A glutamate on one of the target's helices sat at the centre of this site, surrounded by heavy-chain loops of the starting antibody Fv. The target was a bacterial tautomerase family protein. All structures and outcomes here came from computational prediction, with no assay behind them.

Target sequence: MCRPKLSEVVHSCLVYALALPVKKRFQRFFPLTADDFIFPSDRSAHYTIVEIYMFEGRSEAAKKRLIRLLFERFAAELNYDVNDLEVNLIETPRANWGIRGRPGDELALSYDVEV

Starting Fv: VH: QVQLVQSGAEVKKPGSSVKVSCKASGGSISNFYVSWVRQAPGQGLEWMGWIVLFLDLENYAQKFQGRVIITADESSNTAYMELNSLKSEDTAVYYCAKQSLALLEPPGTPSKYALDIWGQGTMVTVSS VL: DIVLTQTPLSLPVSLGDQASISCRSSQSLRSSYGSKYLHWYLQKPGQSPKLLIYKVSNRDSGVPDRFSGSGSGTDFTLKISRVEAEDLGVYFCSQFTFDMGYTFGAGTKLELK

This is the structural model for those sequences.
Amino acid sequence: MCRPKLSEVVHSCLVYALALPVKKRFQRFFPLTADDFIFPSDRSAHYTIVEIYMFEGRSEAAKKRLIRLLFERFAAELNYDVNDLEVNLIETPRANWGIRGRPGDELALSYDVEV
Amino acid sequence: QVQLVQSGAEVKKPGSSVKVSCKASGGSISNFYVSWVRQAPGQGLEWMGWIVLFLDLENYAQKFQGRVIITADESSNTAYMELNSLKSEDTAVYYCAKQSLALLEPPGTPSKYALDIWGQGTMVTVSS
Amino acid sequence: DIVLTQTPLSLPVSLGDQASISCRSSQSLRSSYGSKYLHWYLQKPGQSPKLLIYKVSNRDSGVPDRFSGSGSGTDFTLKISRVEAEDLGVYFCSQFTFDMGYTFGAGTKLELK
């Protein structure tokens, strides 16, 4: 029952670590019951996987800062055990991304992928 | 228990820079936030910024953006605050203070997000 | 930016009195769980500040139970049920957010009449 706070923490981490524009919040939540979510016994019922889809091009340092920041803020602000959070950063080329009717590499926008 | 010991008092001229050190013992400087807070004579407390090496992050108060540089050196277990272009209104006691990293605390440790250990302070006097 | 306004700025007391210090925020200091990152520090003469109360009402380790914090929304209070000589000094409220760091009130000097 903490989705608004979870949403804010995740988004704030992306803004902070990746210079994401503040208003670009795109999130989906997939609540799973015990029957649909199987994991080892060293996790609790709060076990959460955060998958972040992004364009390729972020530096390795920026991605690692994001991961570390997510762990810190989940622990501090959401009271997560570090064993209850897993993060997966899923990069795709811009051309493999369809946005507003175009491949992502055809968007003439001011998005800065470098950090 | 973590302890923070700061460098000694300094007298500086306007326009110069000062670099104050904050040496940690009882824990690694990389495993907690270090904030810098100043206090002008007879005045209140003013936060300047923080660094946390474990996260590879730093943050500065808007008032000091561009004038303050906060660094830390894991090998000497020491944090530093450098304030440039000094003015007489920068005369103050400068404190370093620690905030725990929640991800490194034992499970079930309450998050404080507060400055729980402070250095003894360093008086910096800016006068012509 | 958030501004924290403390009242009174000076609070003369006799030993054994109850004391009450107010901190008012220019914006609500809430999180999605109702937790507030509003803290109280005591600075005794010639010393560094020391944390007393964190997150509105939690006493830090070693802080006597005569200190209590309360409040919600924009209004917060620190109470001392029976003032002792060791309690004299300047009390600061503060708030923390990850994005903006720390903000402090101007302080309340607790002093003998």
């Amino acid at each position: 029952m903490c989705r608004p706070k979870l949403s804010e923490v995740v988004h704030s981490c992306l803004v902070y670590a990746l210079a994401l524009p503040v208003k670009k919040r795109f999130q989906r939540f997939f609540p799973l019951t015990a029957d649909d979510f199987i994991f080892p016994s060293d996790r609790s019922a709060h076990y959460t996987i955060v998958e972040i889809y992004m364009f390729e091009g972020r530096s390795e340092a920026a991605k690692k800062r994001l991961i570390r920041l997510l762990f810190e803020r989940f622990a501090a602000e959401l009271n997560y055990d570090v064993n209850d959070l897993e993060v997966n950063l899923i990069e795709t080329p811009r051309a493999n991304w369809g946005i507003r009717g175009r491949p992502g590499d055809e968007l003439a926008l001011s998005y800065d992928v470098e950090v | 228990q973590v302890q923070l010991v700061q460098s000694g008092a300094e007298v500086k001229k306007p326009g110069s820079s000062v670099k104050v050190s904050c040496k940690a013992s009882g824990g690694s400087i990389s495993n907690f936030y270090v904030s810098w807070v100043r206090q002008a004579p007879g005045q209140g407390l003013e936060w300047m910024g923080w660094i946390v090496l474990f996260l590879d992050l730093e943050n500065y108060a808007q008032k000091f953006q561009g004038r303050v540089i906060i660094t830390a050196d894991e090998s000497s277990n020491t944090a530093y605050m450098e304030l440039n272009s000094l003015k007489s209104e920068d005369t103050a006691v400068y404190y370093c203070a620690k905030q725990s990293l929640a991800l490194l605390e034992p499970p079930g440790t309450p998050s404080k997000y507060a400055l729980d250990i402070w250095g003894q302070g360093t008086m910096v006097t800016v006068s012509s | 930016d958030i501004v924290l306004t403390q009242t009174p700025l000076s609070l003369p007391v006799s030993l054994g009195d109850q004391a009450s210090i107010s901190c008012r925020s220019s914006q609500s200091l809430r999180s999605s769980y109702g937790s507030k990152y509003l803290h109280w520090y005591l600075q005794k003469p010639g010393q560094s500040p020391k944390l007393l109360i964190y997150k509105v009402s939690n006493r830090d380790s070693g802080v006597p139970d005569r200190f209590s914090g309360s409040g919600s929304g924009t209004d917060f209070t620190l109470k001392i049920s029976r003032v002792e000589a060791e309690d004299l000094g300047v009390y600061f409220c503060s708030q923390f957010t990850f994005d903006m760091g720390y903000t402090f009130g101007a302080g309340t000097k607790l002093e003998l009449k």

Numbering runs sequentially along each chain, and residues marked heavy or light belong to the antibody. The central glutamate was target Glu72. Each candidate was compared with the parent sequence, meaning the best design up to that point.

## Candidate 1: heavy L101F + light Y33D

Heavy Leu101 had packed against target Glu72, and light Tyr33 against target Cys2 and Lys5. The pair was predicted to be strongly deleterious. No reliable binding mode emerged, so neither crowding by the phenylalanine nor loss of the tyrosine ring could be singled out.

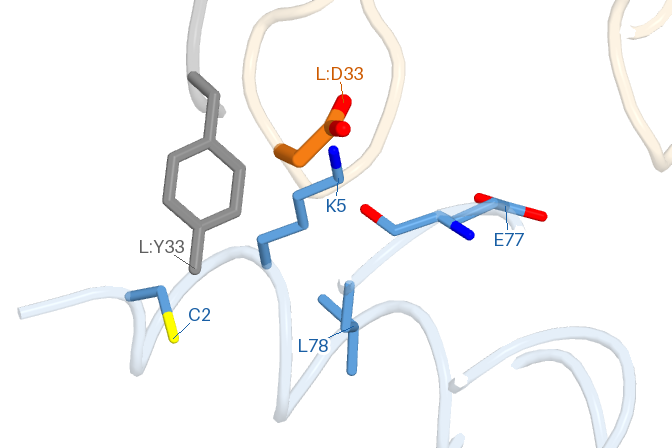
Light Y33D laid onto the parent's pose near Cys2, Lys5 and Glu77, with the old side chain gray, the new one orange and target residues blue. Each close-up shows one of several predicted models, with close polar atoms joined by dashes; the discussion ignores those that don't recur across predictions.

## Candidate 2: light F98W

Light Phe98 had rested against target Tyr16, Leu69 and Arg73. The mutation was predicted to be neutral and was not kept. Tryptophan preserved that packing and added hydrogen bonds to target Tyr16 and Glu77, while heavy Leu57 lost touch with Tyr16. The larger ring apparently fitted without a net benefit.

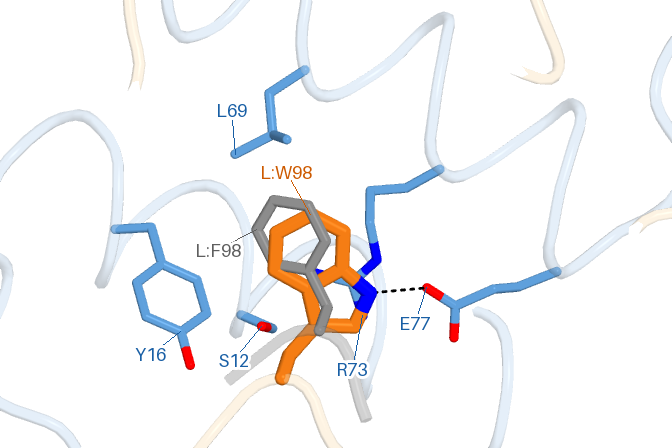
Light F98W with target Tyr16, Leu69, Arg73 and Glu77.

## Candidate 3: light R30L + F96Y

Neither light Arg30 nor light Phe96 had touched the target consistently. Predicted affinity increased, and this became the parent sequence. The new side chains made no lasting contact either, so the interface did not explain the gain.

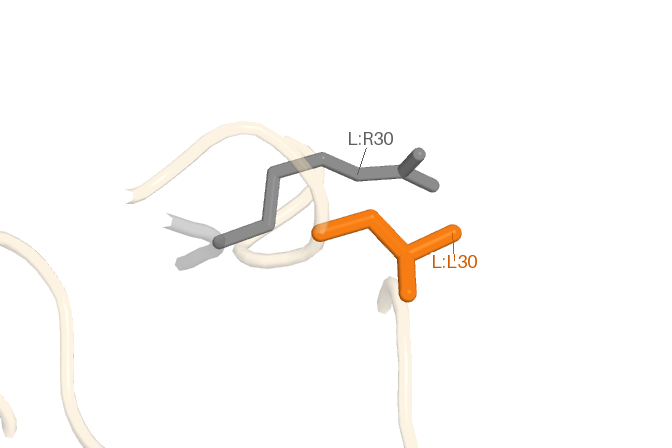
Light R30L, with no target residue close enough to draw.

## Candidate 4: heavy L57S + L101H

Heavy Leu57 had lain against target Arg65 and Leu69, and heavy Leu101 against target Glu72. This candidate came out far behind in the prediction, with no dependable placement on the target. Making both leucines polar may have removed too much packing, though their separate costs were unknown.

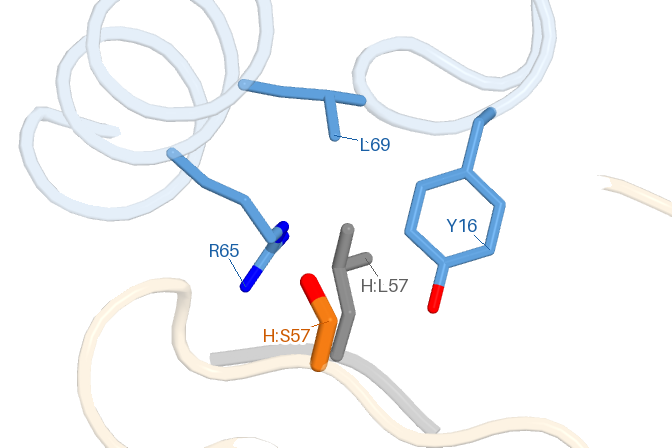
Heavy L57S with target Tyr16, Arg65 and Leu69.

## Candidate 5: heavy Y113N

Heavy Tyr113 had packed against target Ala76 and Glu77, hydrogen-bonding to the latter. The mutation was predicted to be beneficial and was carried forward. Asparagine hydrogen-bonded to the Ala76 backbone, and light Ser35 took over the bond to Glu77, although light Tyr33 left target Lys5. The smaller side chain probably let both chains settle against this end of the helix.

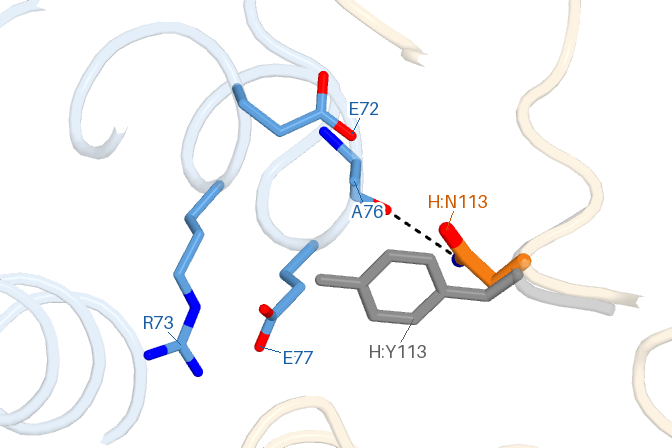
Heavy Y113N with target Glu72, Arg73, Ala76 and Glu77.

## Candidate 6: heavy L103I + light Y33F

Heavy Leu103 had packed against target Phe71 and Glu72, with a backbone hydrogen bond to Glu72; light Tyr33 now only grazed target Glu8. The candidate was expected to be a weaker binder. Light Phe33 reached target Lys5 and Glu8. Heavy Ile103 kept the backbone bond and Phe71 but traded Glu72 packing for target Val82, and heavy Tyr33 also stopped packing on Glu72. Looser enclosure of that glutamate was a plausible cause.

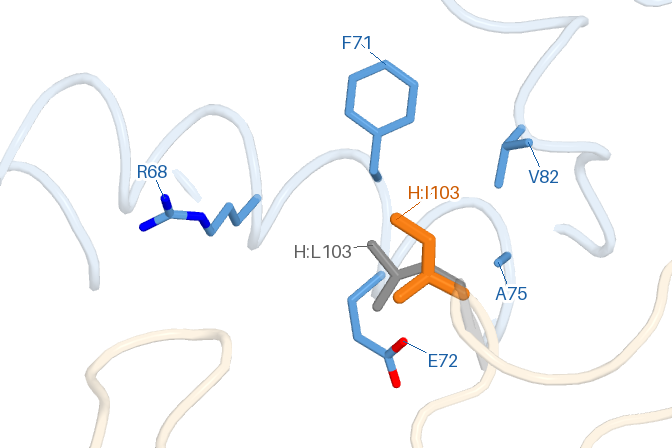
Heavy L103I with target Phe71, Glu72 and Val82.

## Candidate 7: heavy L57P

Heavy Leu57 still sat against target Arg65 and Leu69. With proline there, predicted affinity decreased sharply. The residue made no stable contact, the antibody shifted, and light Asp99 lost its hydrogen bond to target Ser12. Proline restricts the backbone and lacks an amide hydrogen, so it may have distorted CDR-H2.

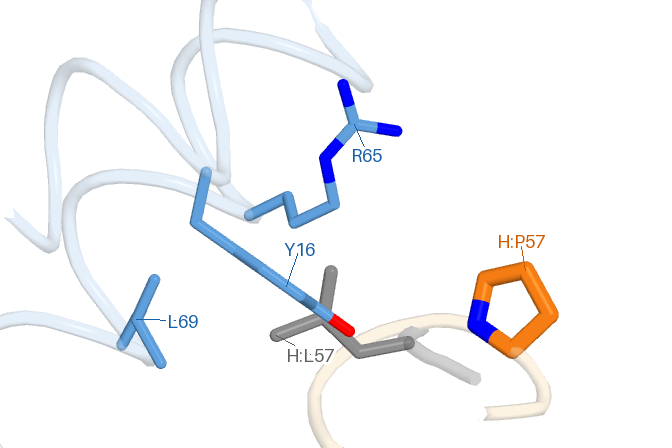
Heavy L57P with target Tyr16, Arg65 and Leu69.

## Candidate 8: light G34D + F98Y

Light Gly34 had brushed target Glu8, while light Phe98 lay against target Tyr16, Leu69 and Arg73. The pair came out behind in the prediction. Asp34 found no partner, and Tyr98 left Tyr16 and Leu69 to hydrogen-bond with target Glu72. Light Ser35 also lost target Glu77. Either the displaced ring or an added negative charge near Glu8 could have been responsible.

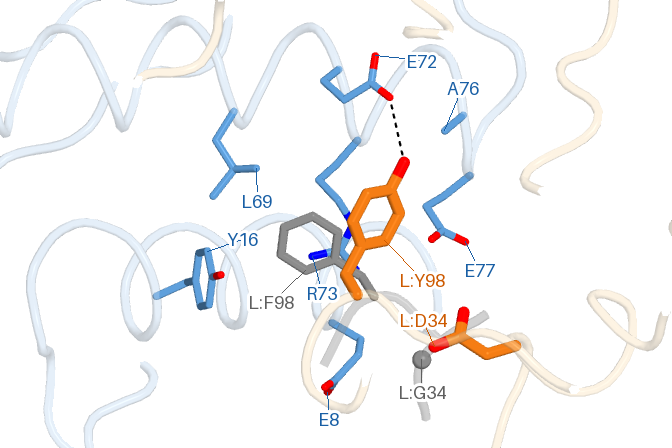
Light F98Y and G34D with target Glu8, Tyr16, Leu69, Glu72 and Arg73.

## Candidate 9: heavy L57D + L103M

Heavy Leu57 had contacted target Arg65 and Leu69, and heavy Leu103 target Phe71 and Glu72. The candidate was expected to be a stronger binder and became the parent sequence. Asp57 hydrogen-bonded to target Tyr16 and formed a salt bridge with Arg65, replacing the one from heavy Asp56. Met103 kept the leucine's contacts, and heavy Pro107 reached target Asp81. A carboxylate plausibly suited the neighbouring hydroxyl and positive charge, but the mutations shared the credit.

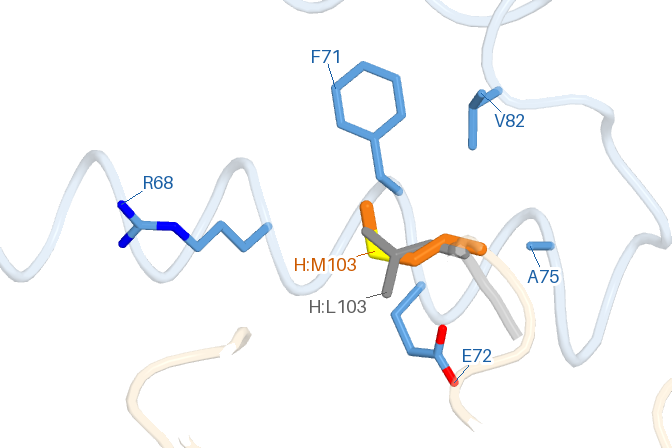
Heavy L103M with target Phe71, Glu72, Ala75 and Val82.

## Candidate 10: heavy L55N

Heavy Leu55 had packed against target Arg68 and Glu72. This single mutation was predicted to be severely deleterious, leaving no credible model of the complex. Charged side chains have nonpolar stems, and leucine probably covered these in a way the more polar asparagine could not.

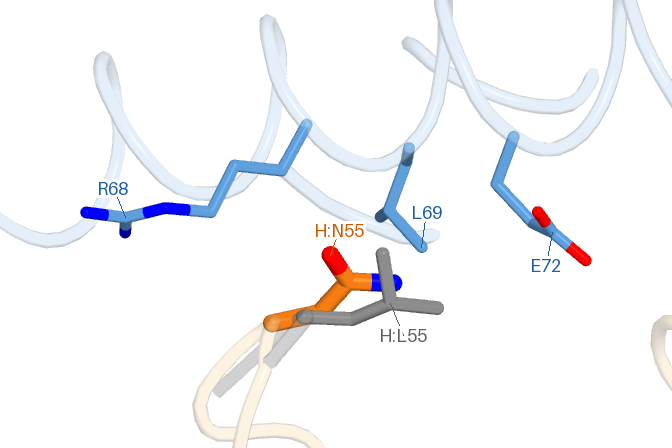
Heavy L55N laid onto the parent's pose beside target Arg68, Leu69 and Glu72.

## Candidate 11: heavy F54L + M103L

Heavy Phe54 had skimmed target Arg68, and heavy Met103 had held target Phe71 and Glu72. Predicted affinity was essentially unchanged, so the parent sequence stayed. Both leucines reproduced the old contacts, although heavy Asp57 lost its salt bridge. Leucine and methionine looked interchangeable at 103, hinting that Asp57 had driven the earlier gain, perhaps through target Tyr16.

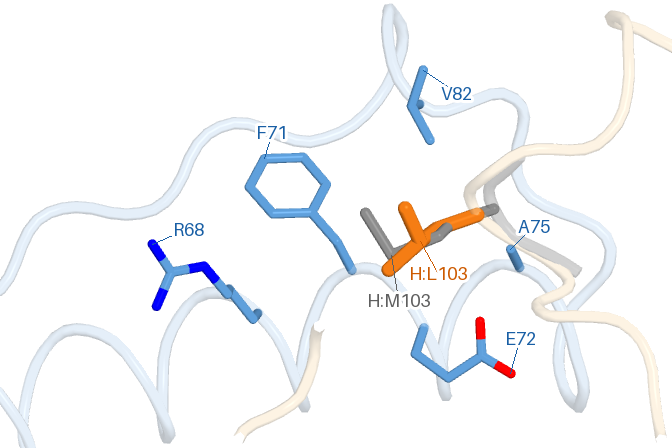
Heavy M103L with target Phe71, Glu72, Ala75 and Val82.

## Candidate 12: heavy S100D + light G34R

Heavy Ser100 had made only glancing contact with target Glu72, as had light Gly34 with target Glu8. The combination was predicted to be deleterious. Arg34 formed a salt bridge with Glu8, while Asp100 remained at the fringe of Glu72. Repulsion between Asp100 and Glu72, or the loss of glycine's flexibility, may have outweighed the new bridge.

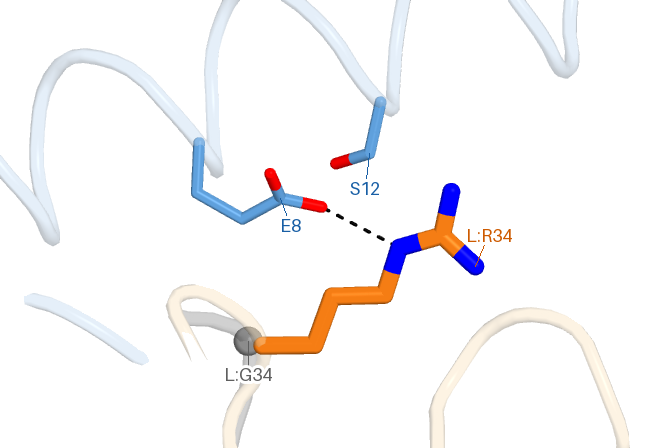
Light G34R with target Glu8 and Ser12.

## Candidate 13: heavy D57I + light Y37N

Heavy Asp57 had bonded to target Tyr16 and Arg65, and light Tyr37 had lightly touched target Ala76 and Glu77. Predicted affinity decreased. Ile57 packed against target Tyr16, Arg65 and Leu69 but could not replace the polar bonds. Asn37 made no regular contact, and light Ser35 lost Glu77, so either mutation could have contributed.

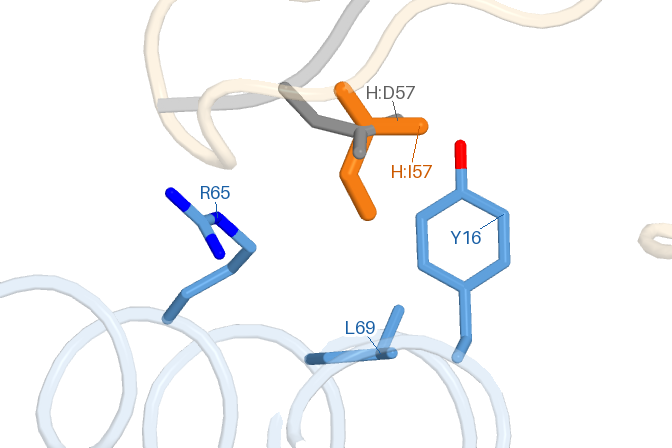
Heavy D57I with target Tyr16, Arg65 and Leu69.

## Candidate 14: heavy D56M

Heavy Asp56 by now had little contact with target Arg65 and Arg68. The candidate came out level in the prediction and was not adopted. Methionine lay against target Lys64, Arg65 and Arg68, and heavy Phe54 gained a backbone hydrogen bond to Arg68. The extra packing may simply have offset the lost negative charge beside this basic patch.

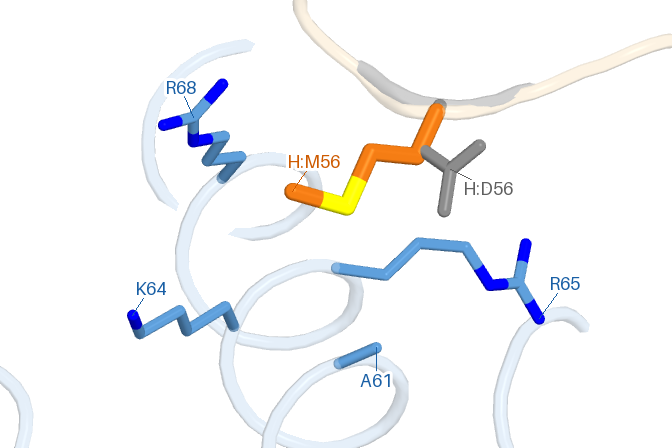
Heavy D56M with target Lys64, Arg65 and Arg68.

## Candidate 15: heavy D57V + light Y33N

Heavy Asp57 had linked target Tyr16 and Arg65, while light Tyr33 packed against target Pro4 and Glu8. This candidate was expected to be a weaker binder. Val57 made the same nonpolar contacts as isoleucine, and Asn33 scarcely reached the target. Light Phe98 left Tyr16, and light Ser35 lost its bond to target Glu77. The result again fitted a preference for aspartate at 57, with the missing ring as another possible cause.

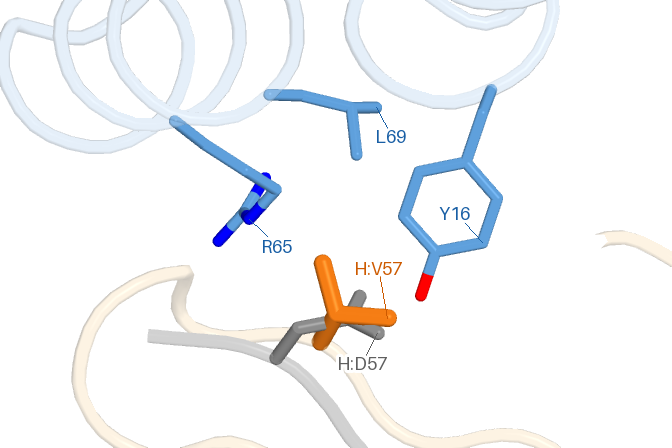
Heavy D57V with target Tyr16, Arg65 and Leu69.

## Candidate 16: heavy D56E + S111W

Heavy Asp56 had hovered near target Arg65 and Arg68, and heavy Ser111 near target Ala76. The pair came out behind in the prediction. Glu56 formed a salt bridge with Arg68, and Trp111 packed against target Ala75, Ala76 and Asn79, hydrogen-bonding to the Ala75 backbone. Heavy Asp57 lost its salt bridge, but that had also happened in neutral candidate 11, so the contacts left the decline unexplained.

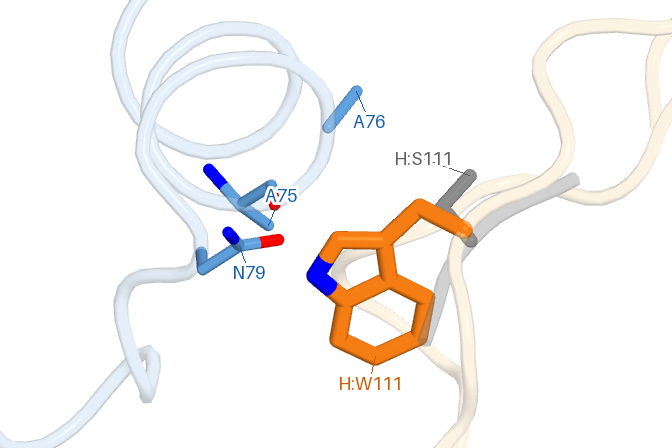
Heavy S111W with target Ala75, Ala76 and Asn79.

## What the predictions favored

Candidate 9 was the best overall, combining heavy L57D + L103M + Y113N with light R30L + F96Y. Its modelled interface was confident, and it came out far ahead of the starting Fv in the prediction.

Final Fv: VH: QVQLVQSGAEVKKPGSSVKVSCKASGGSISNFYVSWVRQAPGQGLEWMGWIVLFLDDENYAQKFQGRVIITADESSNTAYMELNSLKSEDTAVYYCAKQSLAMLEPPGTPSKNALDIWGQGTMVTVSS VL: DIVLTQTPLSLPVSLGDQASISCRSSQSLLSSYGSKYLHWYLQKPGQSPKLLIYKVSNRDSGVPDRFSGSGSGTDFTLKISRVEAEDLGVYFCSQYTFDMGYTFGAGTKLELK

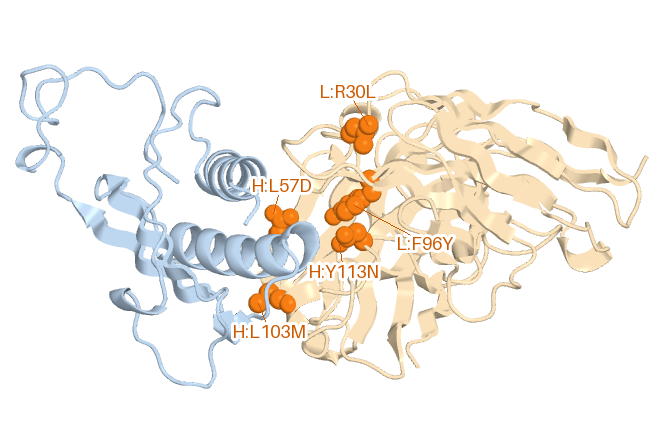
The final complex, with the target pale blue, the antibody pale orange and side chains that differ from the start as orange spheres.

The predictions favored enclosing target Glu72, with hydrogen bonds from heavy Tyr33 and the backbones of heavy 102 and 103, plus leucines at heavy 55 and 101. Methionine or leucine suited heavy 103 beside target Phe71. Around that core, they favored aspartate at heavy 57 for target Tyr16 and Arg65, asparagine at heavy 113 for target Ala76, light Ser35 for target Glu77, and phenylalanine or tryptophan at light 98 against target Tyr16, Leu69 and Arg73.

The clearest things to avoid were asparagine at heavy 55 and proline at heavy 57. Replacing heavy Leu101 or light Tyr33, or placing acids near target Glu8 or Glu72, also looked unfavorable, although these were only tested in pairs. Extra peripheral contacts did not guarantee higher predicted affinity.